The binder covered a largely helical face of a GCN5 family acetyltransferase from an unclassified Mesorhizobium, along with neighbouring loops and strands. This surface mixed charged side chains with exposed leucines and aromatic residues. All structures and outcomes below were computed, and real binding may differ.

Target sequence: MNIREANSADVEAISQLHIASAQQTYAHILPRSYLFERMPTERRLLWQERLMNPSRSEQHLVFVAENASREVCGFLAVVFDDTDPWGAFIHNLHIAATHQRRGIARRLLTEAVAQVPAAMLKKGVHLLVYEQNLNARALYDRLGGVVKEQVEESVDGEVPVYLLRYVWSSLSAFRCQVTQIERSAT

Starting 64-residue minibinder: MKEDINERLILPNGKTVAFHYYSEKEEKLIIFYKKKYKEEAEEFGKRLKEKYGLDYEVIKLLND

Here is the predicted structure of the unmutated complex.
Amino acid sequence: MNIREANSADVEAISQLHIASAQQTYAHILPRSYLFERMPTERRLLWQERLMNPSRSEQHLVFVAENASREVCGFLAVVFDDTDPWGAFIHNLHIAATHQRRGIARRLLTEAVAQVPAAMLKKGVHLLVYEQNLNARALYDRLGGVVKEQVEESVDGEVPVYLLRYVWSSLSAFRCQVTQIERSAT
Amino acid sequence: MKEDINERLILPNGKTVAFHYYSEKEEKLIIFYKKKYKEEAEEFGKRLKEKYGLDYEVIKLLND
Repeated sequence: MNIREANSADVEAISQLHIASAQQTYAHILPRSYLFERMPTERRLLWQERLMNPSRSEQHLVFVAENASREVCGFLAVVFDDTDPWGAFIHNLHIAATHQRRGIARRLLTEAVAQVPAAMLKKGVHLLVYEQNLNARALYDRLGGVVKEQVEESVDGEVPVYLLRYVWSSLSAFRCQVTQIERSAT
Repeated sequence: MKEDINERLILPNGKTVAFHYYSEKEEKLIIFYKKKYKEEAEEFGKRLKEKYGLDYEVIKLLND
């Protein structure tokens, strides 16, 4: 297992993983028409921009996890914006279903924390998670995250869905908790 | 209609504010706008409808 920074050659692999993960994880949260008809193209265009033609005003640092066969099996996108009141924003974290429970998420999170710029060292970490994504919320609860905000999203005029902002006010506490997640559960 | 009209809507300062693609299934141009740029996306869609006769729909980019 190798962790490295993503590059433009990873666009298709990351897009496919993101699409598959979202279709699986959000099937009971987001409209199926969005997940299967619009989201695949939306995600491909987004990743093309992020990795090939990034916007001047929005910078994602992206890491991939590769297996022994050099296949991308996980990725993490993080945003370092020194005007963000919560600190480093973990925008995406996805692990291929066939590679889960191998500590890949822990290794990707460790790498993201290691890259926090000097200007943001006294801030924390935050992310958004769908309220109904109970598995992800269980992880963030175990890491000691605190829900500070509820954010509403609306998809194609459908009934709104809600995201919870998990916040860690201390980067060092977050790092400690990430490195202490046990792998004994397999 | 052109088979591949996917591209970014970019402001003069280089900022990407929307993505767009033509949906063969829906027979319309789908325009995904980034936060704060709905008006720019609507203006773009109107211009393309006037120039090419394309029906369009403007959708907020879902921010995960």

The first candidate, N6Y in a binder loop, underperformed the starting design in silico. The asparagine had made no lasting contact, and the tyrosine only grazed target L45 and E49, while binder F19 lost touch with target L46. The ring apparently added bulk without finding a useful partner.

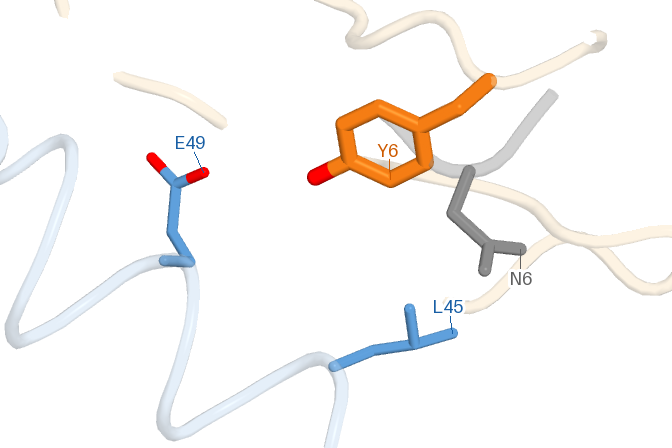
N6Y near target L45 and E49, with the old binder laid onto the new pose; the old side chain is gray, the new one orange and the target blue. These views use one predicted model apiece and draw its polar contacts as dashes; the description keeps to bonds found in a majority of the models.

F32R, in the binder's third strand, sharply reduced predicted binding. The phenylalanine had rested against target R38 and E42, whereas the arginine variant could not be placed reliably. Losing a flat hydrophobic surface and bringing positive charge near R38 may both have contributed.

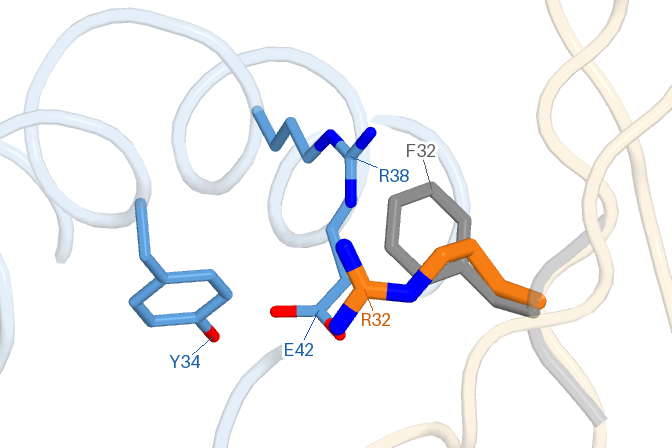
F32R laid onto the earlier design's pose, with target Y34, R38 and E42.

With N63Q, near the binder's C-terminus, predicted binding improved. Glutamine kept the backbone hydrogen bond to target E153 and also reached target L163, plausibly through its extra methylene. Elsewhere, binder K15 engaged target S55, R56 and S57 more closely. This became the running best.

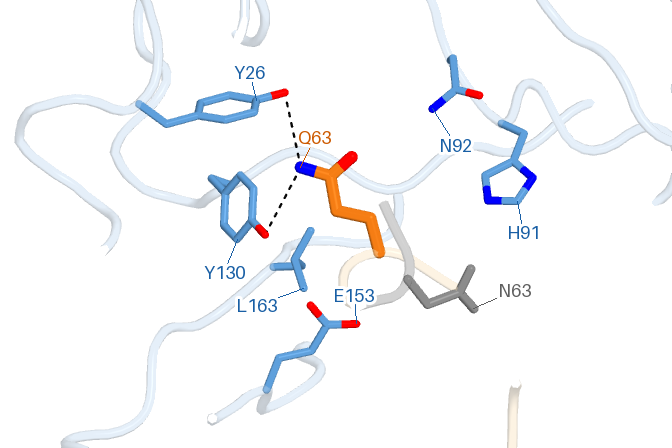
N63Q with target Y26, H91, N92, Y130, E153 and L163.

D64Y, at the terminal residue, outperformed that design in silico. The aspartate had merely brushed target H91. Tyrosine lay against target H91, L128, Y130 and L163, a patch suited to an aromatic ring, and its backbone hydrogen-bonded to target H18 and R43. The swap was carried forward.

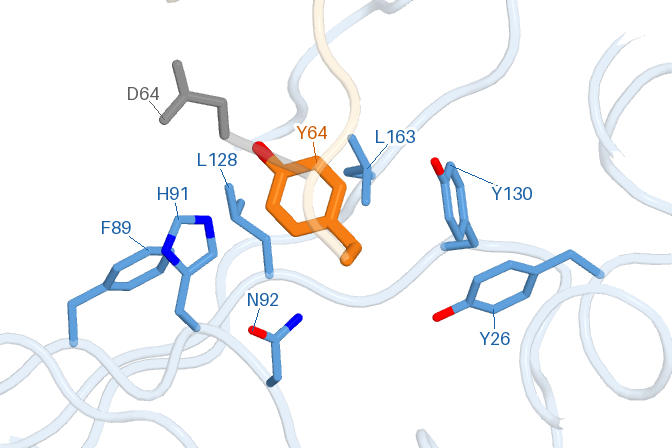
D64Y with target Y26, F89, H91, N92, L128, Y130 and L163, the old binder laid onto the new pose.

Predicted binding was reduced by F19I, in the second strand. Phenylalanine had spanned target L45, L46 and E49, but isoleucine met only L45, suggesting that the shorter, branched side chain could not cover this stretch of helix.

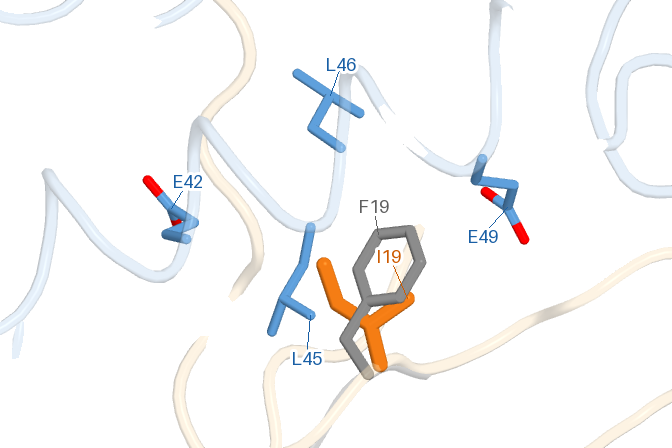
F19I with target E42, L45, L46 and E49.

The next candidate paired H20A with the reversion Y64D and outperformed the running best by a wide margin in silico. In the second strand, histidine had only skimmed target L45, and alanine made no persistent contact. The restored aspartate now formed a salt bridge with target R50, a hydrogen bond with H91 and backbone hydrogen bonds with H18 and N92. Binder F32 also settled onto target L45 and L46.

This new running best differed from the N63Q candidate only by H20A, which pointed to the alanine as the source of the gain over that design. Its effect was presumably indirect, perhaps letting the sheet and tail seat differently.

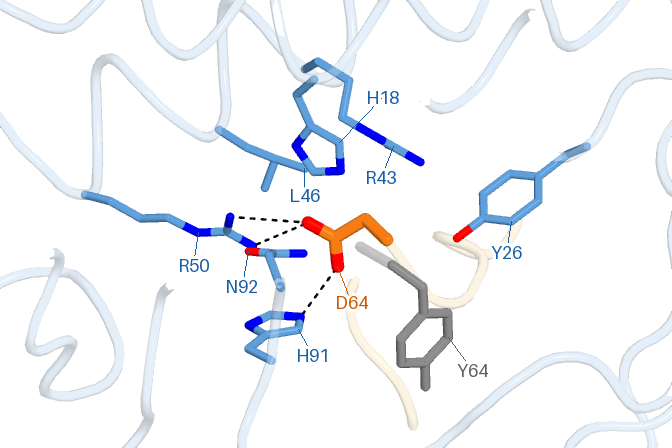
Y64D with target H18, Y26, R43, L46, R50, H91 and N92.

Together, the loop swaps K15E and E26A greatly reduced predicted binding. Lysine had hydrogen-bonded to the backbone of target S55 and S57 and leaned on R56, while the original glutamate had formed a salt bridge with target R38, despite lying near target E37. Neither replacement held a contact, and binder I10 and T16 also let go of R56. Either swap could have been responsible.

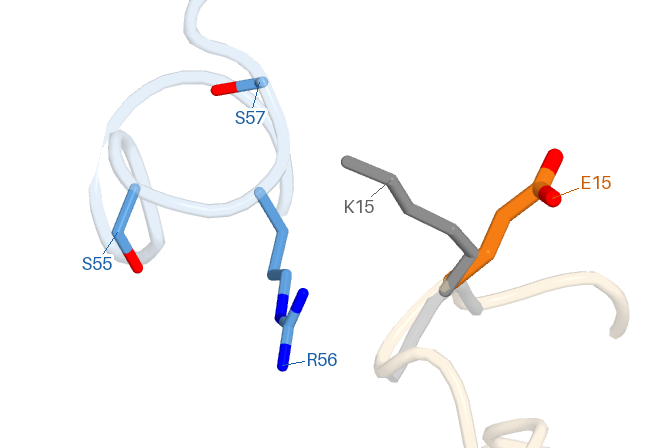
K15E with target S55, R56 and S57.

F32Y with K34R underperformed markedly in silico. Tyrosine stayed against target E42 and hydrogen-bonded to the backbone of target R38, but gave up the phenylalanine's contacts with L45 and L46. Arginine preserved the loop lysine's salt bridge to target E58. The hydroxyl may have drawn the ring off the leucines, although the swaps were not separated.

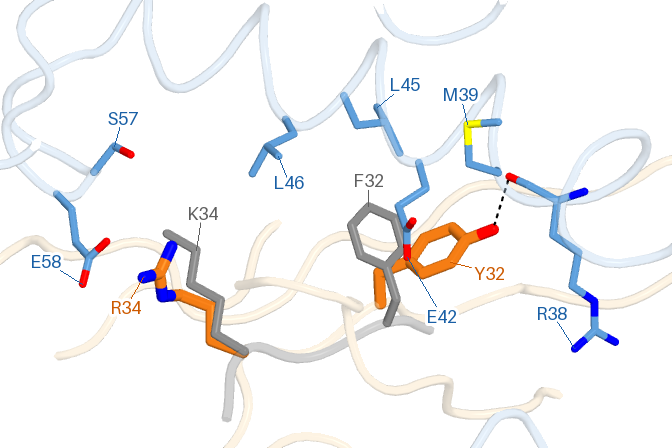
F32Y and K34R with target R38, M39, E42, L45, L46, S57 and E58.

I10T, in the first strand, left predicted binding essentially unchanged. Isoleucine had rested on target R56, which threonine scarcely reached, while binder R8 gained a hydrogen bond to target Q48. The isoleucine contact thus seemed dispensable or readily offset, but the swap was not kept.

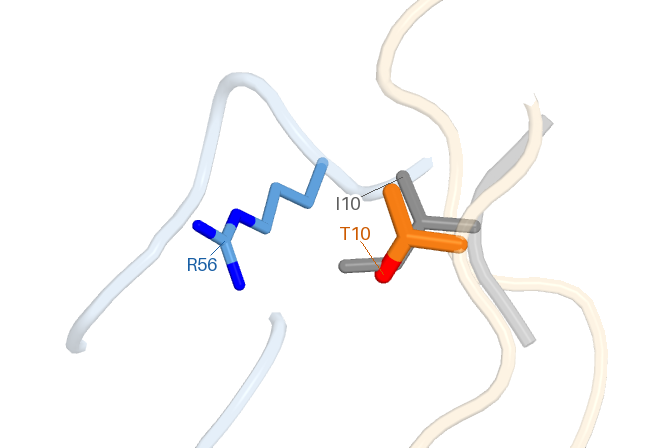
I10T with target R56.

The F19L candidate underperformed the running best in silico. Like isoleucine before it, leucine retained target L45 but lost L46 and E49. Hydrophobicity alone appeared insufficient here without the breadth of the ring.

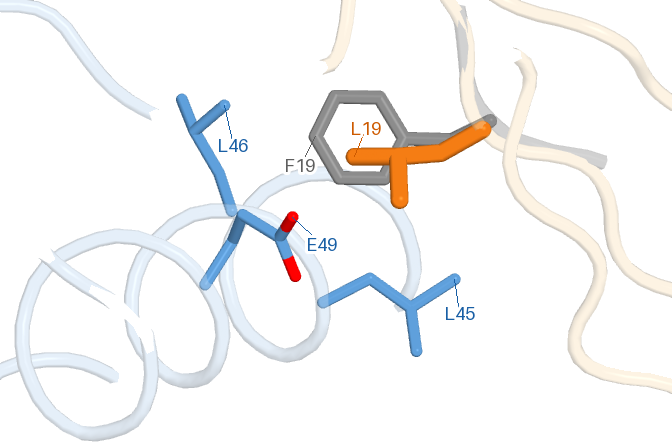
F19L with target L45, L46 and E49.

Combining K15Y with E26G reduced predicted binding. Tyrosine lay along target R56 and S57 but lacked the lysine's hydrogen bonds to the target backbone. Glycine removed the salt bridge to target R38, and binder E57 lost its own bridge to that arginine. These polar losses offered a likely explanation, without singling out one swap.

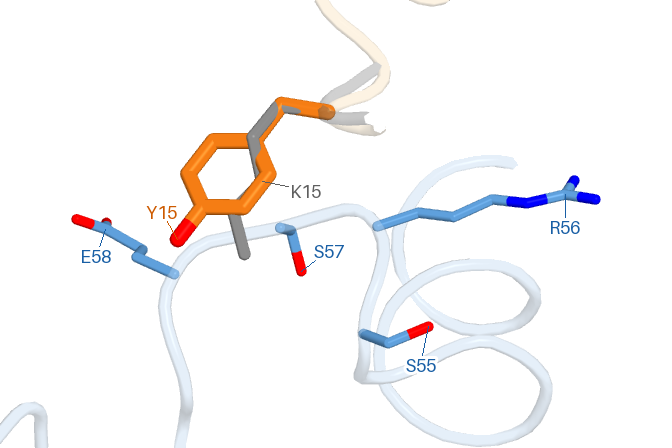
K15Y with target S55, R56, S57 and E58.

Predicted binding was strongly reduced when F32Y was joined by I59A. Tyrosine again left target L45 and L46, sitting against R38 and E42. In the fourth strand, isoleucine had covered part of target R38, whereas alanine made only glancing contact with it and with target D156. The recurring loss of the leucines cast suspicion on the tyrosine, though the alanine may have shared the cost.

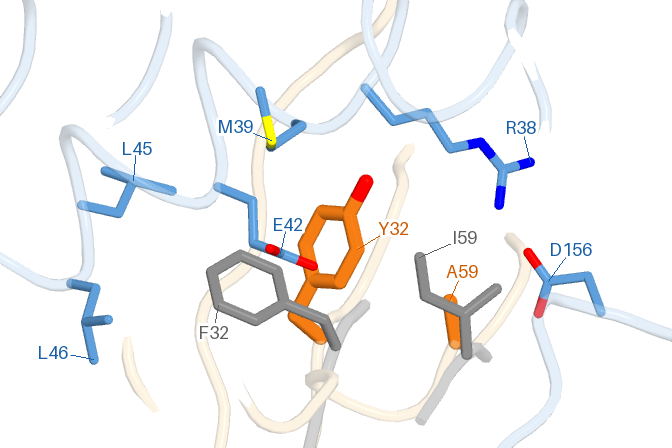
F32Y and I59A with target R38, M39, E42, L45, L46 and D156.

Y21F with K25P fell far short of the running best in silico. The second-strand tyrosine had contacted target T41 and L45, and the loop lysine had formed a salt bridge with target E37. No trustworthy pose emerged for the variant, so contacts could not explain the result. Proline removed a charge and may have strained the loop, but the missing hydroxyl could also have mattered.

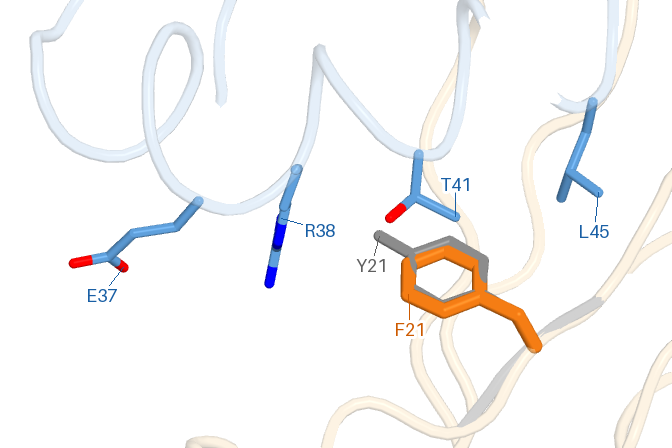
Y21F laid onto the earlier design's pose, with target E37, R38, T41 and L45.

For I59E with D64Q, predicted binding was about the same. Glutamate replaced a nonpolar contact on target R38 with a salt bridge, but sat near the like charges of target E42 and D156. Glutamine kept the backbone hydrogen bond to target H18 and traded the aspartate's bonds to R50, H91 and N92 for contact with target Y26, L128, Y130 and L163. Gains and losses may have cancelled, and the running best stood.

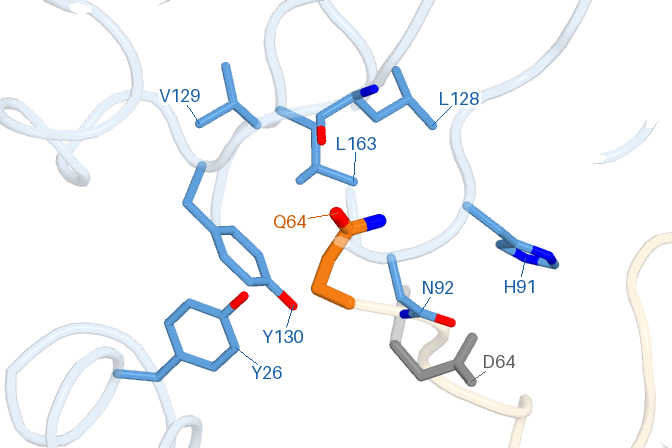
D64Q with target Y26, H91, N92, L128, V129, Y130 and L163.

I30W with D64H underperformed in silico. In the third strand, tryptophan pressed against target R38 and T41, where isoleucine had only grazed R38. Histidine contacted target L128, Y130 and L163 and hydrogen-bonded to E153, but gave up the salt bridge to R50. Binder F19 and Y21 also lost target L46 and L45, respectively, so the added bulk may have disturbed existing contacts. Neither swap was tested alone.

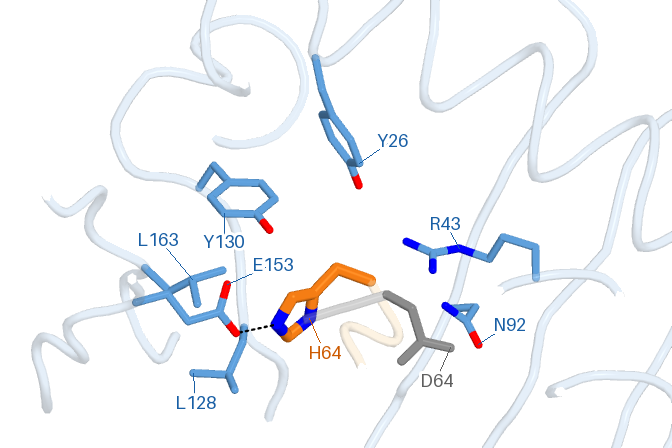
D64H with target Y26, R43, N92, L128, Y130, E153 and L163.

The best design overall carried H20A and N63Q, with D64 restored. It far outperformed the starting design in silico, and its interface was modelled with confidence.

Final sequence: MKEDINERLILPNGKTVAFAYYSEKEEKLIIFYKKKYKEEAEEFGKRLKEKYGLDYEVIKLLQD

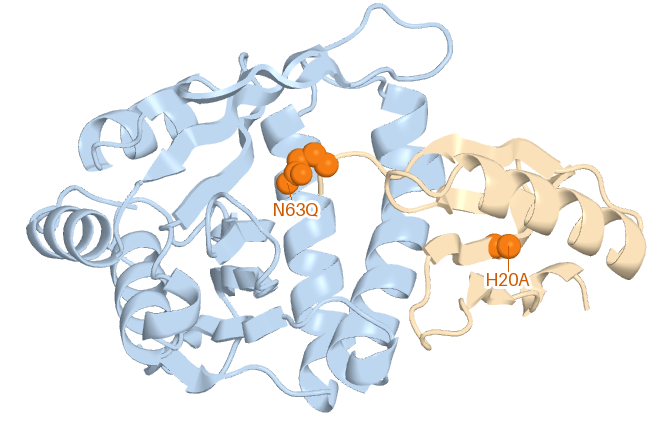
The final complex, with the target pale blue, the binder pale orange and side chains that differ from the start as orange spheres.

The predictions favored phenylalanine at binder positions 19 and 32, covering target L45 and L46, with Y21 alongside and a small alanine at position 20. In the tail, they favored glutamine at 63, reaching target L163. Aspartate at 64 suited target R50 and H91 once A20 was present, although this position could also use the patch around target L128 and Y130. Around this core, the preferred design kept binder K15 against the backbone of target S55 and S57, K25 paired with target E37, and E26 and I59 against target R38, though these were varied only in pairs.

The predictions argued against aliphatic replacements at binder position 19, arginine or probably tyrosine at 32, and tyrosine at 6. They also disfavored giving up the polar contacts of K15 and E26 together, or combining phenylalanine at 21 with proline at 25.